User: The target is a DUF2750 domain-containing protein from Chitinophaga: MNEHKVQSILKLSKEERYGYFVDKIVDFEKVWGLNNDGWAILGDQENSTVMPFWPEEHFAERCISEEWKGYKPQAISLQDFLDKWLPGMEKDNRLVAVFYFPELKENIIISPQELKSAIQEGQKEYL
The starting binder is a nanobody, numbered sequentially: QVQLVESGGGLVQVGGSLRLSCVVSGSIFRKAIIGWYRQAPGKRREMVADIFADGYTDYAGSVKGRFTISRDNAKKTSYLQMNNVKPEDTGVYYCRLLLISPYWGQGTQVTVSS

Predicted structure:
Amino acid sequence: MNEHKVQSILKLSKEERYGYFVDKIVDFEKVWGLNNDGWAILGDQENSTVMPFWPEEHFAERCISEEWKGYKPQAISLQDFLDKWLPGMEKDNRLVAVFYFPELKENIIISPQELKSAIQEGQKEYL
Amino acid sequence: QVQLVESGGGLVQVGGSLRLSCVVSGSIFRKAIIGWYRQAPGKRREMVADIFADGYTDYAGSVKGRFTISRDNAKKTSYLQMNNVKPEDTGVYYCRLLLISPYWGQGTQVTVSS
Repeated sequence: MNEHKVQSILKLSKEERYGYFVDKIVDFEKVWGLNNDGWAILGDQENSTVMPFWPEEHFAERCISEEWKGYKPQAISLQDFLDKWLPGMEKDNRLVAVFYFPELKENIIISPQELKSAIQEGQKEYL
Repeated sequence: QVQLVESGGGLVQVGGSLRLSCVVSGSIFRKAIIGWYRQAPGKRREMVADIFADGYTDYAGSVKGRFTISRDNAKKTSYLQMNNVKPEDTGVYYCRLLLISPYWGQGTQVTVSS
């Protein structure tokens, strides 16, 4: 059932998946990460840690693999994400992997400030 | 230019049914994800249902099992079949194209009466 949604999402372009992520976290007012006494990362880049986030629990859950054994999905409120997480990640020179899929060779990796701006722009569509 | 026109709104009794339509002008309909949203007075618009280009559908929990979204690519139209309506379904219903610049229709009013 959720695998059908995954296949539908994987047919989208990179830009379309990014738009879907932003639209859905605004709709649901939460963002999902993976946690096991610490938040999952996608390994170290020389100058930056890349942290993955998902728009829905089941997308995060399906990414639990050998590298992330014992991790569980954990929600972050959109307000905390905007006020605390993205600014803190910016200060720490961290990057965001938006809507990470292990099947893809090229995932969406962007700055916290760019993502914050996109989310705030998406929120303006709600009156 | 892309235009979306919602229609089919009106007065419906609690427990009744109503079918909304969203006609999309332009060639992008077949690739688009179509979303239906609703807005009660003084509240933000909220997601109701999505339909993907490949036909996959997703629903808000409050309407799941009662509403059905569909699409007819030949007519460039999305439908929202509203069954077993409740007073909380009252509002202005909008369609939009997801993944493209925010194009919204003018909306169609649905009023559920006892």

Advisor: All structures and binding effects here are computed, not measured.

User: What does D58N do? The binder's D58, in CDR2, forms a salt bridge with target K5 but lies near the like-charged E56.

Advisor: Predicted binding is weaker, so the starting design remains the parent. N58 still touches K5, but the lost salt bridge probably outweighs any relief from E56.

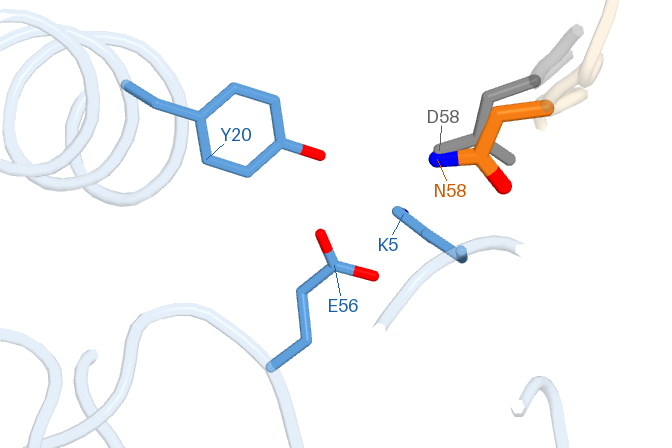
D58N near target K5, Y20 and E56, with the old side chain gray, the new one orange and target residues blue. The close-ups each come from a single predicted structure, whose polar contacts are dashed; the description keeps to bonds found in a majority of the models.

User: And Y56F? This CDR2 tyrosine rests against target H4 and K5.

Advisor: Predicted binding is essentially unchanged, and the parent stays. F56 keeps the same neighbors, suggesting the hydroxyl adds little.

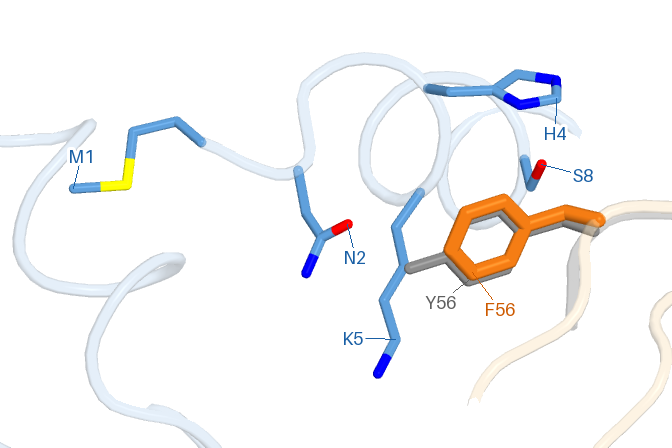
Y56F beside target H4, K5 and S8.

User: What about F52L with L99M? F52 in CDR2 contacts target S8, I9 and Y20, while L99 in CDR3 meets L12, E16, G19 and Y20.

Advisor: This mutant is rejected, with far weaker predicted binding. No reliable bound arrangement emerges. Both mutations may disturb the fit around Y20, but their effects cannot be separated.

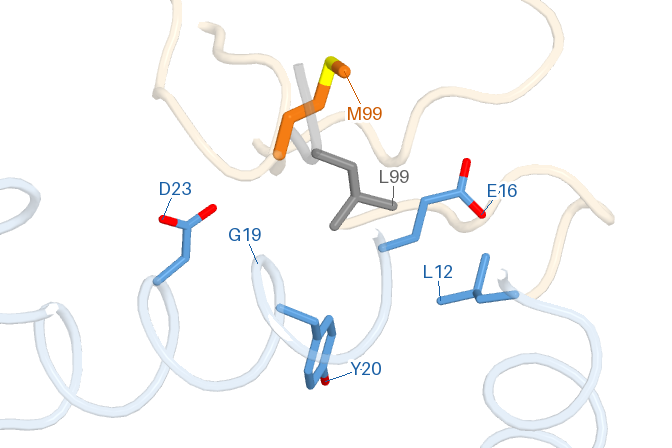
L99M among target L12, E16, G19 and Y20.

User: Suppose F52 alone changes, as F52Q?

Advisor: Predicted binding is much weaker, again without a trustworthy pose, so F52 stays. Target I9 and Y20 likely need a broad hydrophobic ring against them, which glutamine cannot supply.

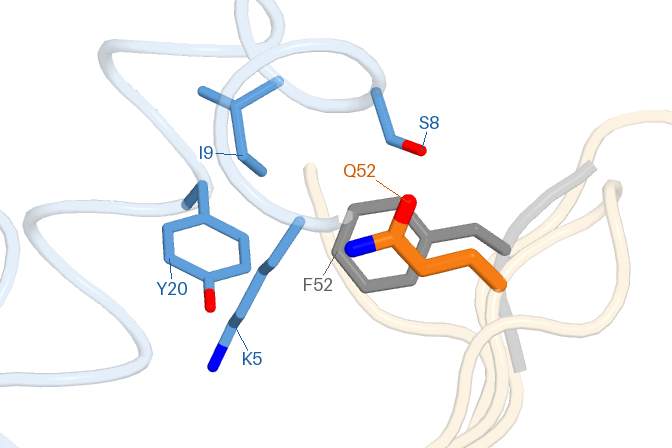
F52Q with target K5, S8, I9 and Y20.

User: How about R30S with P102K? R30 in CDR1 has no lasting target contact, and P102 in CDR3 touches target E125.

Advisor: Predicted binding is stronger, making this the new parent. S30 stays off the target and K102 lies against E125, while binder I33 gains contact with Y20, and F52 with K5. Lysine may suit its acidic surroundings, though no salt bridge appears and either mutation could be responsible.

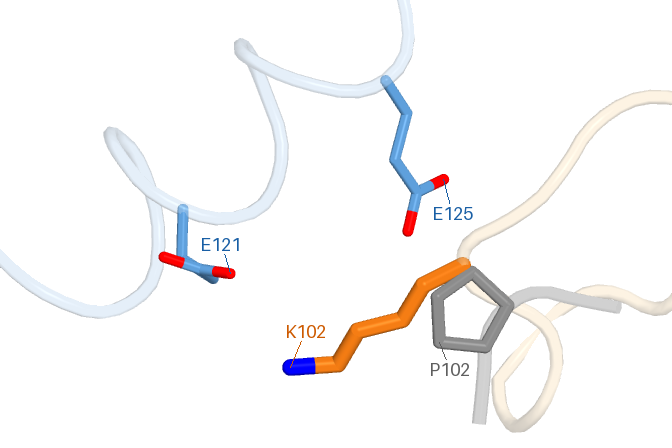
P102K near target E121 and E125.

User: What happens with R96N? This CDR3 arginine starts out salt-bridged to target D23 and E125.

Advisor: The mutant has weaker predicted binding and is dropped. N96 makes no steady contact, and binder L99 loses its backbone hydrogen bond to D23. Asparagine probably lacks the reach and charge for this acidic patch.

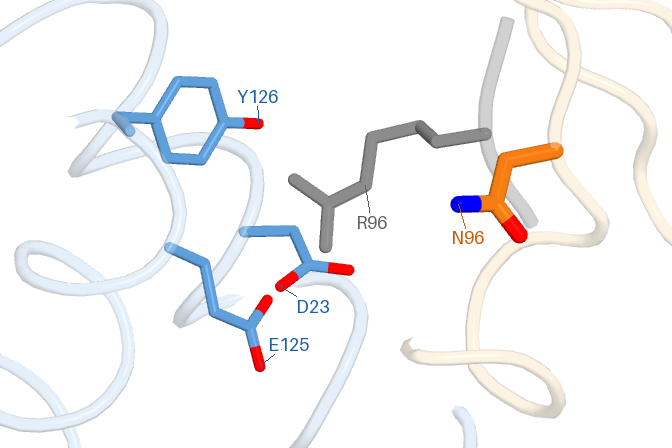
R96N with target D23, E125 and Y126.

User: And K102V, replacing the lysine that lies against target E125?

Advisor: Predicted binding is weaker, so K102 is retained. Valine also touches E125, which suggests that lysine's charge or length matters beyond simple contact.

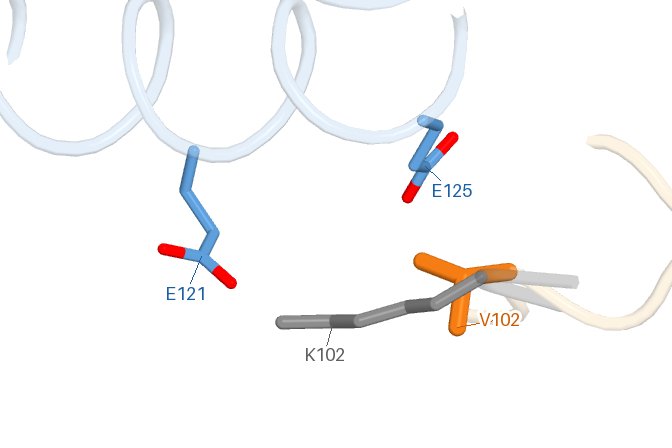
K102V near target E121 and E125.

User: What of S101K with K102T? In CDR3, S101 only grazes target E125, which K102 contacts.

Advisor: The parent holds, as predicted binding is weaker. K101 finds no stable partner. T102 hydrogen-bonds to D23, but L99's backbone bond there disappears, and binder Y37 switches its hydrogen bond from D27 to K24. Shifting the lysine apparently fails to reproduce its role.

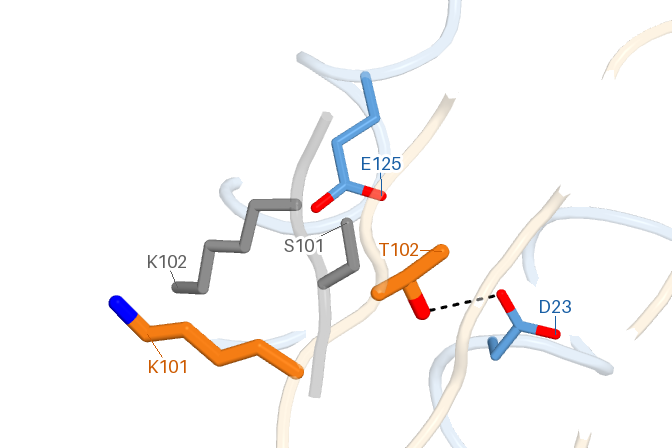
S101K and K102T near target D23 and E125, with the old binder overlaid on the new pose.

User: Consider D54T with L98E. D54 in CDR2 hydrogen-bonds to target S8 and forms a salt bridge with K11; L98 in CDR3 touches Y20.

Advisor: Predicted binding is far weaker, and neither is kept. T54 preserves the S8 bond but loses the K11 bridge. E98 pairs with K24 yet sits near the like-charged D23. Either the lost bridge or that repulsion could be costly.

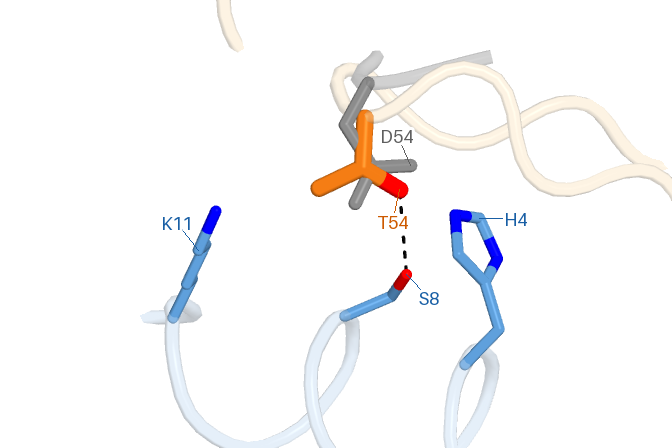
D54T with target H4, S8 and K11.

User: What does I34L do? This CDR1 residue has no consistent target contact.

Advisor: It gives stronger predicted binding and joins the parent. L34 makes no steady contact either, so the interface doesn't explain the gain; an effect within the nanobody is possible.

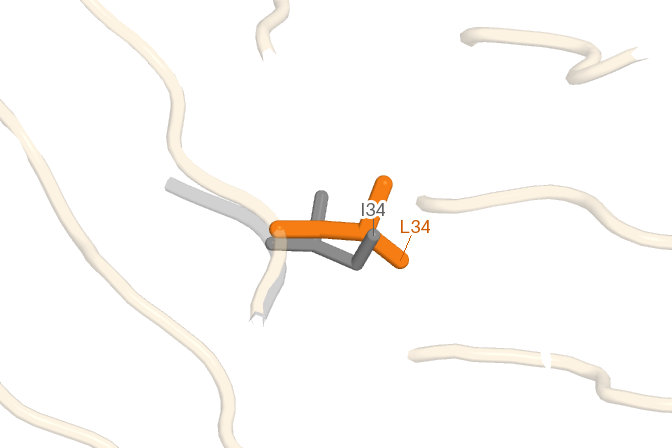
I34L, with no target residue close enough to draw.

User: And L98D with I100K? L98 now just brushes target D23 and K24, while I100 in CDR3 leans on E15 and E16.

Advisor: With much weaker predicted binding, the pair is discarded. D98 sits near D23, and K100 engages nothing steadily despite the nearby glutamates. Binder L99 loses its contacts with E16 and Y20 and its bond to D23, so the added charges may unseat the loop.

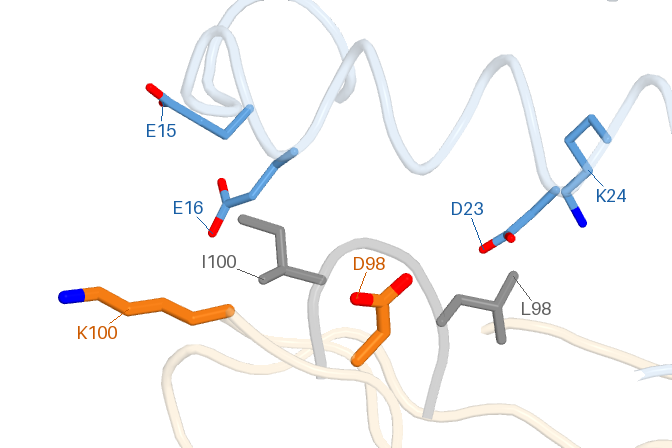
L98D and I100K with target E15, E16, D23 and K24.

User: What if I100G simply removes that side chain from target E15 and E16?

Advisor: Predicted binding is probably weaker, so I100 stays. Glycine only skims E15, E16 and G19, while L99 loses its Y20 contact and D23 bond. Isoleucine may help brace the loop.

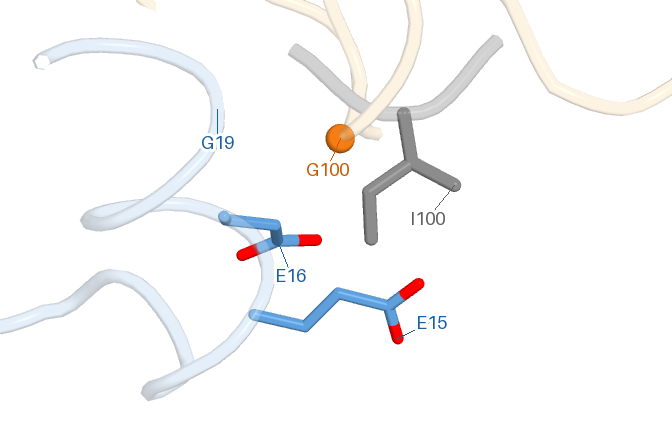
I100G beside target E15, E16 and G19.

User: How about Y56D with I100R? Y56 contacts target H4 and K5, and I100 contacts E15 and E16.

Advisor: Here predicted binding is far weaker, leaving the parent unchanged. D56 hydrogen-bonds to H4 but leaves K5, R100 has no steady partner, and binder F52 loses contact with Y20. Lost nonpolar packing at either position could be the cause.

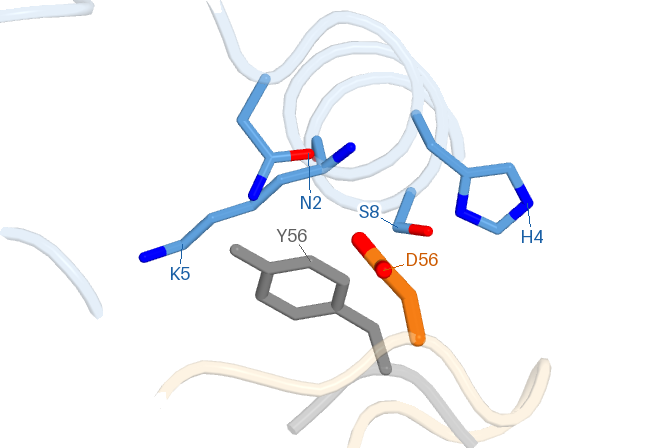
Y56D near target H4, K5 and S8.

User: And I33L? In the parent, this CDR1 residue hardly reaches target L12 and Y20.

Advisor: Stronger binding is predicted, and the mutation is carried forward. L33 settles against Y20, probably because leucine branches farther from the backbone and meets the ring better.

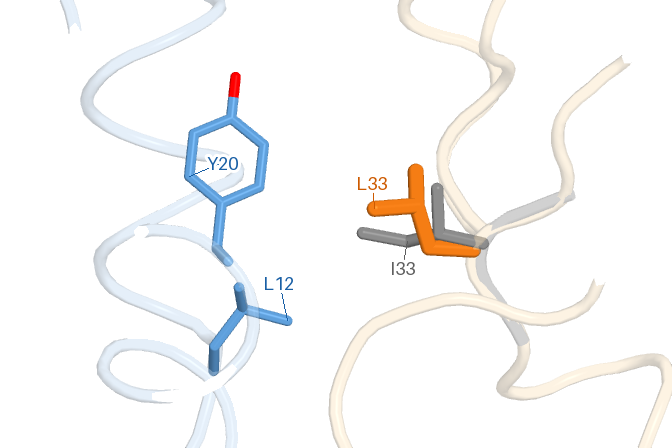
I33L with target L12 and Y20.

User: What about L98F with I100V? L98 now rests on target D23, and I100 on E15 and E16.

Advisor: Predicted binding is much weaker, so both are left out. F98 reaches Y20, D23 and K24, while V100 keeps only E15. The framework's Y37 and M47 lose hold of target D27, perhaps because the bulkier ring shifts the binder, though neither mutation is isolated.

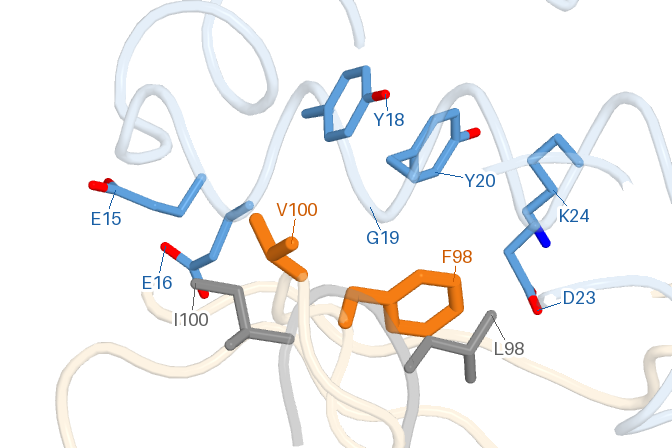
L98F and I100V with target E15, E16, Y20, D23 and K24.

User: And Y56L with L98V? Y56 lies against target H4 and K5, and L98 against D23.

Advisor: The pair is set aside, its predicted binding far weaker. Both residues keep their partners, but backbone hydrogen bonds vanish between binder R45 and target Y126, and between L99 and D23. Smaller side chains may support the pose less well.

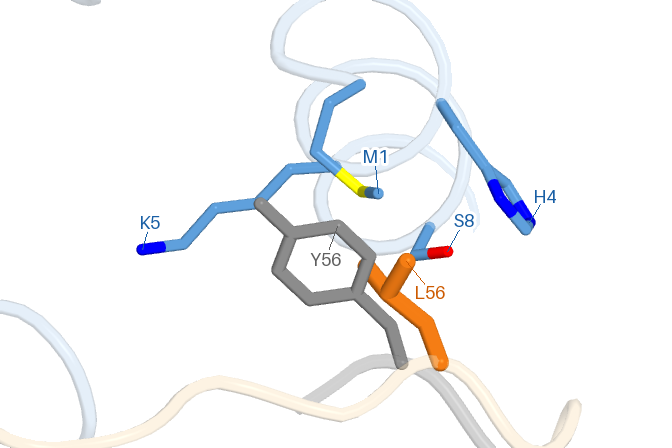
Y56L beside target H4, K5 and S8.

User: Which design is best overall?

Advisor: The one carrying R30S, I33L, I34L and P102K, with far stronger predicted binding than the start and a confidently modelled interface: QVQLVESGGGLVQVGGSLRLSCVVSGSIFSKALLGWYRQAPGKRREMVADIFADGYTDYAGSVKGRFTISRDNAKKTSYLQMNNVKPEDTGVYYCRLLLISKYWGQGTQVTVSS

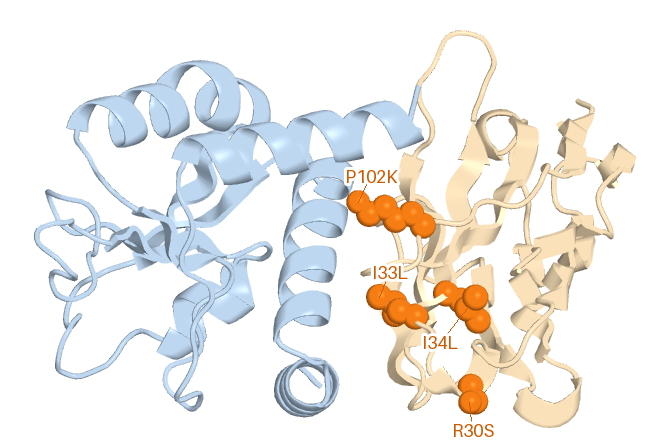
The final complex, with the target pale blue, the binder pale orange and the mutated side chains as orange spheres.

User: What does this target want from a binder?

Advisor: The predictions favor hydrophobic packing around target Y20, from an aromatic ring at binder position 52 and leucines at 33 and 99. Around that, they favor complementary charges: binder D58 with K5, R96 with D23, and K102 near E125. Binder D54 and D50 also pair with K11 and K24, though neither is tested alone.

The framework contributes too: Y37 hydrogen-bonds to target D27, R44 pairs with E29, and R45 bonds to the backbone of Y126. Position 56 accepts tyrosine or phenylalanine, and leucine is favored at 34 for unclear reasons.

The predictions argue against removing the ring at 52 or the charges at 58, 96 and 102. L98 and I100 seem best left alone: acids at 98, bases at 100 and size changes all appear in mutants with weaker predicted binding, though mostly alongside other mutations. Many of those also lose L99's backbone hydrogen bond to target D23, which looks worth preserving.